One leucine stood out at this site on a bacterial plasmid stabilization protein: it sat on a strand and offered the starting nanobody both a backbone to pair with and a greasy side chain to lean against.

Target: MKVRLEMTRPALKDLARLDRITRERVVAALERLTQHPETVDLKKLEGTTDIWRYRVGDWRVILRFDREKGILYVLHVKHRREAYRG

Starting nanobody: QVQLVESGGGLVQAGDSLRLSCAASGRTFSKLSMAWFRQAPGKEREFVAAINWSGGFTYYADSVRGRFTISKDNAKNTVNLRMNSLKSEDTAIYYCAAIDSRILVYPEDEEEFDYWGQGTQVTVSS

The two are predicted to dock like this:
Amino acid sequence: MKVRLEMTRPALKDLARLDRITRERVVAALERLTQHPETVDLKKLEGTTDIWRYRVGDWRVILRFDREKGILYVLHVKHRREAYRG
Amino acid sequence: QVQLVESGGGLVQAGDSLRLSCAASGRTFSKLSMAWFRQAPGKEREFVAAINWSGGFTYYADSVRGRFTISKDNAKNTVNLRMNSLKSEDTAIYYCAAIDSRILVYPEDEEEFDYWGQGTQVTVSS
Repeated sequence: MKVRLEMTRPALKDLARLDRITRERVVAALERLTQHPETVDLKKLEGTTDIWRYRVGDWRVILRFDREKGILYVLHVKHRREAYRG
Repeated sequence: QVQLVESGGGLVQAGDSLRLSCAASGRTFSKLSMAWFRQAPGKEREFVAAINWSGGFTYYADSVRGRFTISKDNAKNTVNLRMNSLKSEDTAIYYCAAIDSRILVYPEDEEEFDYWGQGTQVTVSS
């Protein structure tokens, strides 16, 4: 029932760039995802088999779901404006 | 004060599996983020894997990703490292490390960790 998260190096670098308050908010949101995935704003991206976007205020957490292992890999944490530029 | 004791090391053949455990004693086990490091003969100690306070967030060195799994068992006050498909390059002393912090942003940095075990030897013969 619980979902396991594995952080990638790019995601750790993204977290390190956030100010402390924002980083704590994103980490709390990721903990909520692991324990209550049904309560979060999580959307599977069109055109992919395994990429999801988790909205946390102005931030977007990009995830890859590995169905065989039951693991969500945290790929990036980006501001919504950064997503528009790229 | 937190005391960490590793166990489960030994001599195995390439391709085998091993399970290391790190027992923590102290009042705050459920509030520890924990990691495994290893040191091969003649080399600097290197990061292997980490798990955050809640047990839900894990991080792995590239060299072990897909082969090793870190987990926390708060009921037994242990952190475990399941090592599959062992290679001779995995031969090292494995150390358990911990810090009283909710999450690790710099898990590969030894200076992030306040508490260290004595280590357990893993030897993988080819």

The structures were models, and every outcome came from comparing predicted interfaces, so nothing here was measured. Numbering is sequential along each chain, with no antibody scheme.

That leucine was the target's L5. The nanobody's CDR2 hydrogen-bonded to the backbone of L5 and M7, while CDR3 lay against the target's helices at L12, A16 and V27. This design was the first running best.

The G56->R (CDR2) and E108->D (CDR3) variant was predicted to bind about as well as the running best, which stayed. G56 had paired with the backbone of target L5, and E108 had formed a salt bridge with target R9. The variant's pose was too uncertain to tell whether either survived.

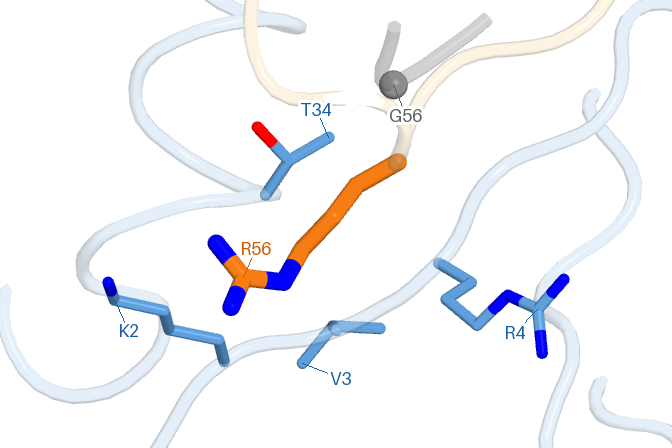
G56->R near target K2, V3, R4 and T34, with the old side chain gray, the new one orange and the target blue. Throughout, dashed lines are the polar contacts of just the one model drawn; only those that persist from model to model count as bonds in the text.

Under Y106->D and E108->D, both in CDR3, predicted binding was worse. Y106 had rested on target A16, a small nonpolar surface that would seem to suit a ring better than a carboxylate. The shorter acid at 108 might also have struggled to reach target R9, but no reliable pose emerged.

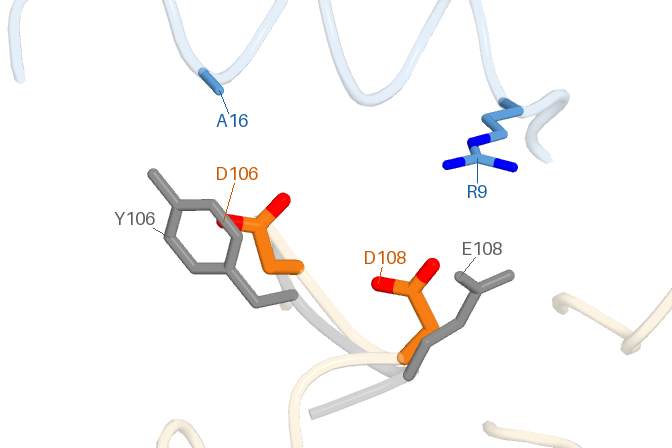
Y106->D and E108->D with target R9 and A16.

The computed outcome of S54->N and F57->D in CDR2 was a loss. S54 had only grazed target E31, whereas F57 had covered L5, V27, L30, E31 and T34. A charge on that mostly greasy patch was the likelier problem, though the pose was uncertain.

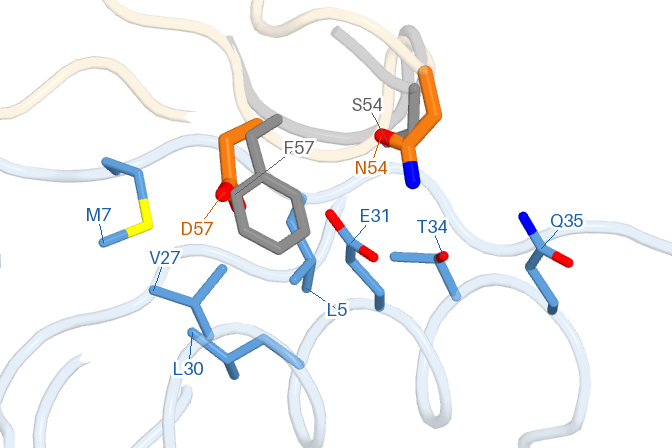
S54->N and F57->D laid onto the earlier pose, near target L5, V27, L30, E31 and T34.

The S54->H and Y106->M variant was modelled as the weaker binder. It put a ring at the binder's light contact with target E31 and removed the one over A16. Without a dependable pose, neither edit could be singled out.

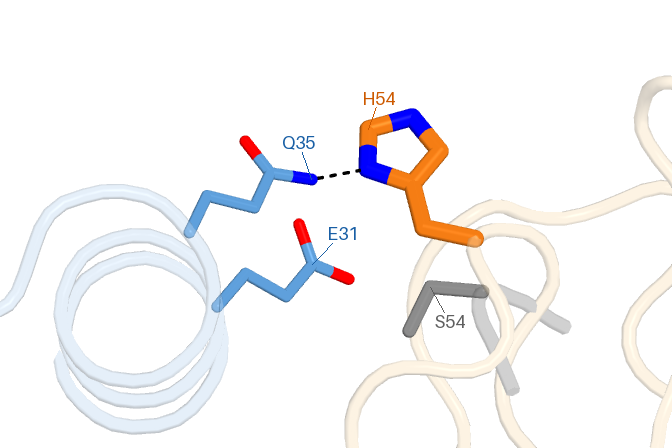
S54->H near target E31 and Q35.

The G56->Y and V105->F (CDR3) variant was a worse predicted binder than the running best. Both edits added aromatic bulk, one beside the backbone pairing with target L5 and one where valine had met A16. Crowding was plausible, but the model could not place the binder with any certainty.

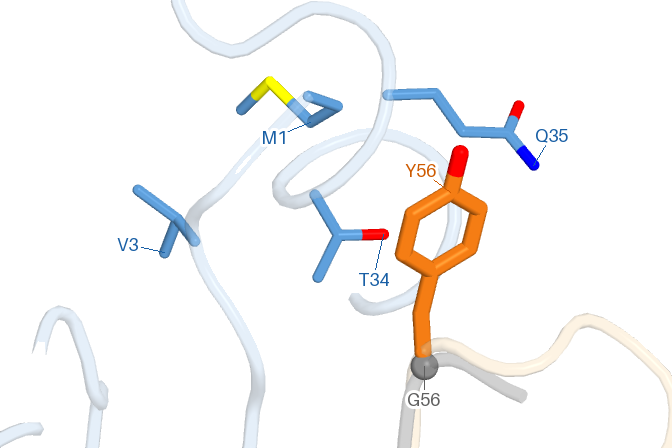
G56->Y near target M1, V3, T34 and Q35.

Under M34->V (CDR1) and I103->F (CDR3), predicted binding was better, and this became the running best. Binder position 34 made no lasting target contact either way. I103 had touched only target V27, while F103 also reached L12 and L15. The larger ring probably filled the hydrophobic space between the helices, although an indirect contribution from V34 remained possible.

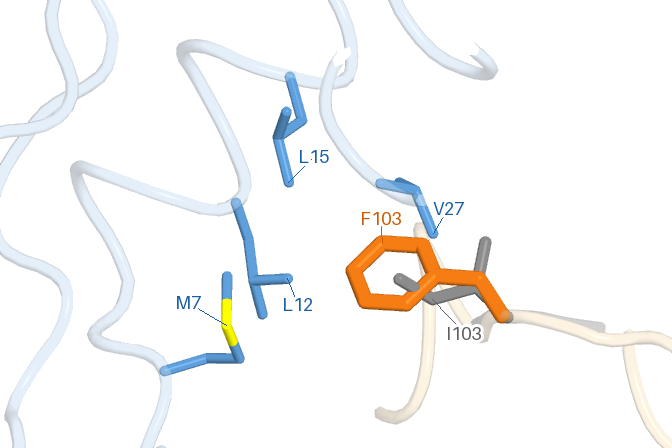
I103->F among target M7, L12, L15 and V27.

The predicted outcome of I51->A and Y59->M in CDR2 was a loss. In the running best, Y59 had lain against target M7, T8 and L12 and hydrogen-bonded to R9. Methionine touched R9 and L12 but lost the rest, and new contacts from the binder's W53 and F57 evidently did not compensate. Position 51 stayed off the target, though shrinking it may have loosened the loop's support.

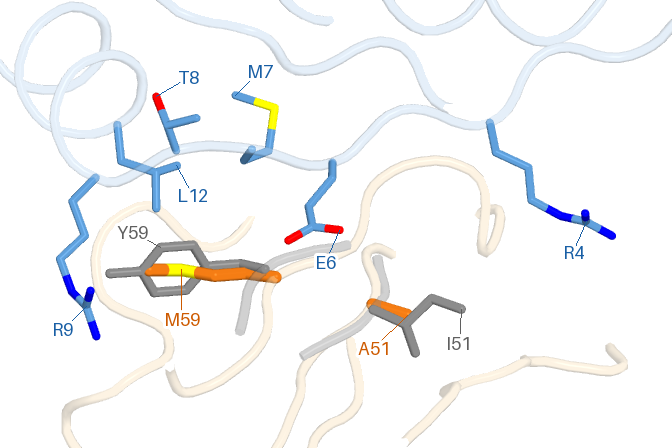
I51->A and Y59->M with target M7, T8, R9 and L12.

The G56->R and F57->I variant was predicted to be a far stronger binder, and both edits were carried forward. R56 kept the backbone bond to target L5 and added side-chain contact with K2 and T34, despite sharing K2's positive charge. I57 held L5, E31 and T34, trading V27 and L30 for M7. At target E31, the binder gained a hydrogen bond from W53 and lost a salt bridge from R102.

Arginine's long stem and isoleucine's strand-friendly branching may have suited the strand edge together. R56 had brought no predicted gain alongside D108 earlier, so it could not take the credit alone.

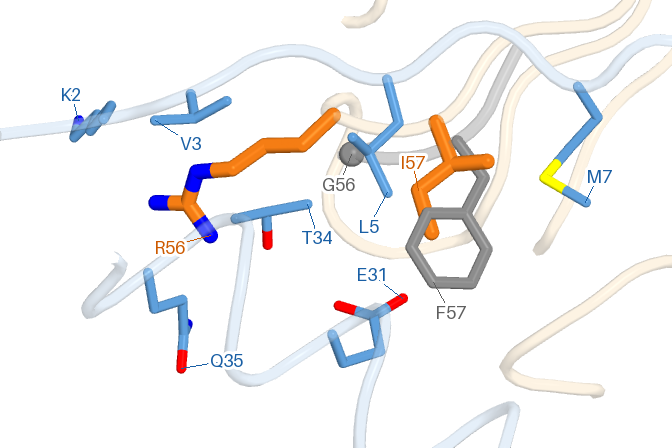
G56->R and F57->I with target K2, L5, M7, E31 and T34.

The R56->H and I57->L variant was expected to bind worse than the running best. H56 hydrogen-bonded to target T34 and Q35 but gave up K2 and the backbone bond to L5. L57 touched L5 and L30, losing M7, E31 and T34. The new polar contacts apparently could not replace the grip along the strand.

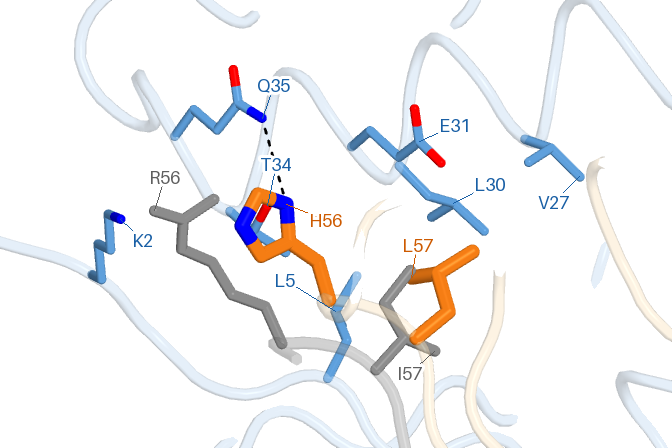
R56->H and I57->L with target K2, L5, L30, T34 and Q35.

Under R56->T and V105->G, modelled binding was far worse. The pose shifted, and T56 kept only target T34, again losing the L5 backbone bond. V105 had sat against target A16 and R23, while glycine merely brushed L12. Both loops lost side-chain surface, so either edit could have driven the drop.

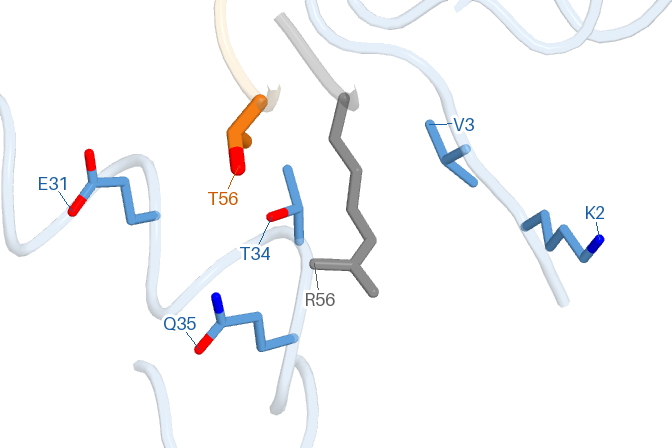
R56->T near target K2, V3, E31, T34 and Q35.

The computed outcome of I99->G in CDR3, on its own, was an improvement, giving a new running best. Neither residue made a steady contact with the target, so the contacts did not explain it. Glycine may have let the loop settle more comfortably.

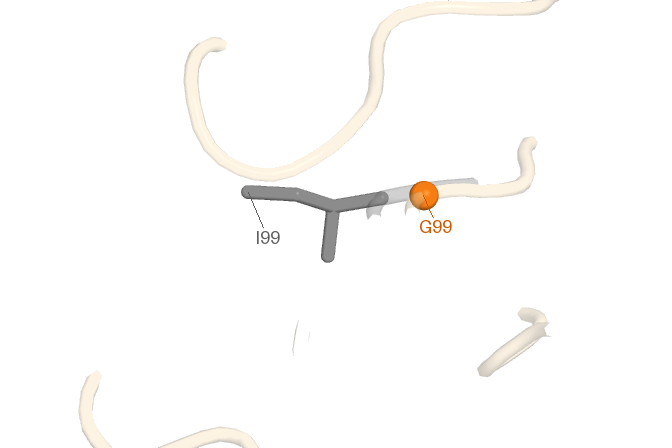
I99->G, with no target residue close enough to be drawn.

The Y59->M and F103->T variant was the weaker predicted binder. By then F103 spanned target M7, L12, L15, V27 and L30, and the small, polar threonine held none of them. M59 kept target L12 but lost M7. Uncovering so much hydrophobic surface probably outweighed a new salt bridge from binder R56 to target E31.

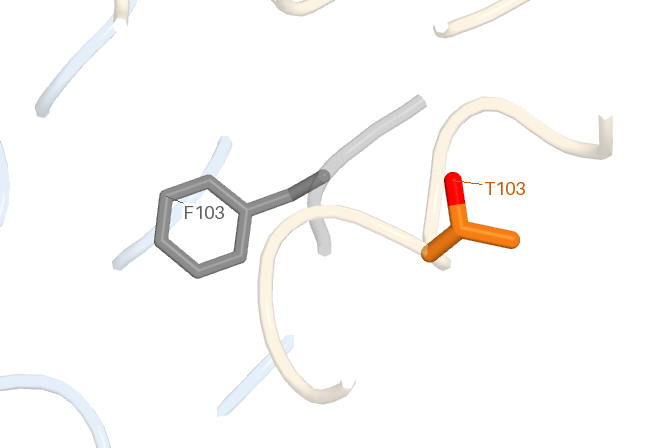
F103->T, with the old binder laid onto the new pose and no target residue close enough to be drawn.

The Y106->D variant was a worse binder than the running best in the prediction. Tyrosine had covered target A16, while aspartate made no stable contact. With no second edit involved, this pointed to the value of the ring: an alanine offers a carboxylate nothing to pair with.

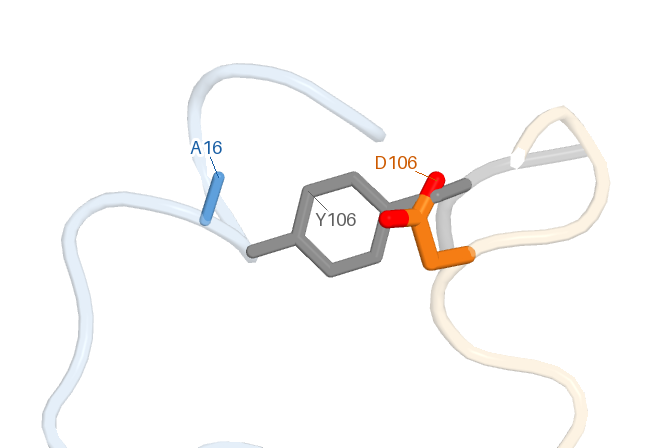
Y106->D beside target A16.

Under R102->M and Y106->H in CDR3, predicted binding was far worse. The smaller, more polar histidine only skimmed target A16, and M102 lost arginine's faint contact with target E31. Those changes looked modest for such a drop, so R102 may also have mattered through charge or loop shape.

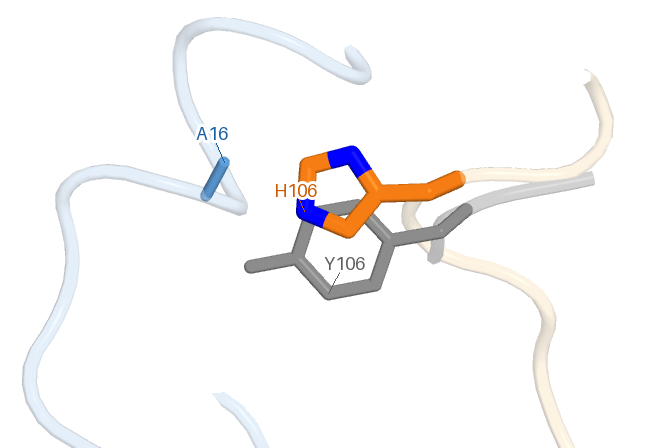
Y106->H beside target A16.

The modelled outcome of T58->I and Y59->A in CDR2 was a loss. I58 kept the backbone pairing with target L5 and M7 but, lacking a hydroxyl, dropped threonine's extra hydrogen bond to the L5 backbone. A59 hardly reached target M7 and L12, which tyrosine had covered. Either could have accounted for the result.

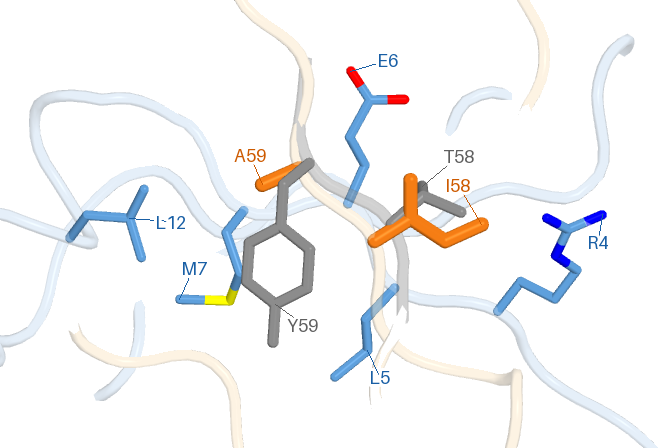
T58->I and Y59->A along target L5, E6, M7 and L12.

The V105->I and P107->K variant, edited in CDR3, was predicted to be neither clearly stronger nor weaker, and it was not kept. I105 moved from target A16 and R23 to V27, and K107 lost proline's contact with L12. The binder's Y106 switched from A16 to L12, while F103 exchanged M7 and L15 for E24. The loop seemed to have found a comparable alternative fit.

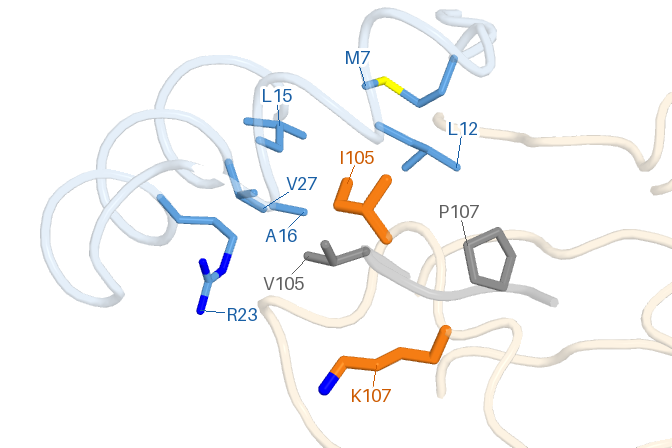
V105->I and P107->K near target L12, A16, R23 and V27.

The best design overall carried M34->V, G56->R, F57->I, I99->G and I103->F. It had a confidently modelled interface and far better predicted binding than the start.

Final nanobody: QVQLVESGGGLVQAGDSLRLSCAASGRTFSKLSVAWFRQAPGKEREFVAAINWSGRITYYADSVRGRFTISKDNAKNTVNLRMNSLKSEDTAIYYCAAGDSRFLVYPEDEEEFDYWGQGTQVTVSS

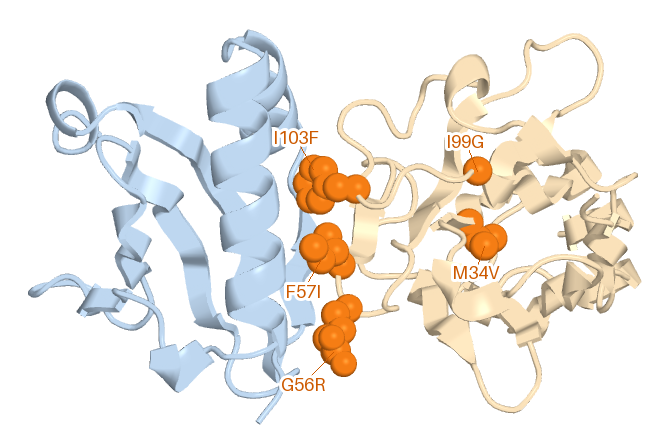
The whole final complex, with the target pale blue, the binder pale orange and the side chains that differ from the start as orange spheres.

The predictions favored a binder that paired with the target's strand and covered the hydrophobic surface beside it. In CDR2, that meant backbone bonds from positions 56 and 58 to target L5 and M7, with a long arginine at 56, a branched hydrophobe at 57, threonine's hydroxyl at 58 and a tyrosine at 59 over M7 and L12.

In CDR3, they favored a large hydrophobic ring at 103 among target M7, L12, L15, V27 and L30, an aliphatic side chain at 105, tyrosine at 106 over A16, and glycine at the noncontacting position 99. The framework's D62 and R65 formed salt bridges with target R9 and E6, respectively, though neither was edited.

The things to avoid, by these predictions, were acids at 57 or 106, smaller or more polar replacements for the rings at 59, 103 and 106, and edits that broke the backbone bond from 56 to target L5. Most of that evidence came from paired edits, with only the glycine at 99 and the aspartate at 106 tested alone.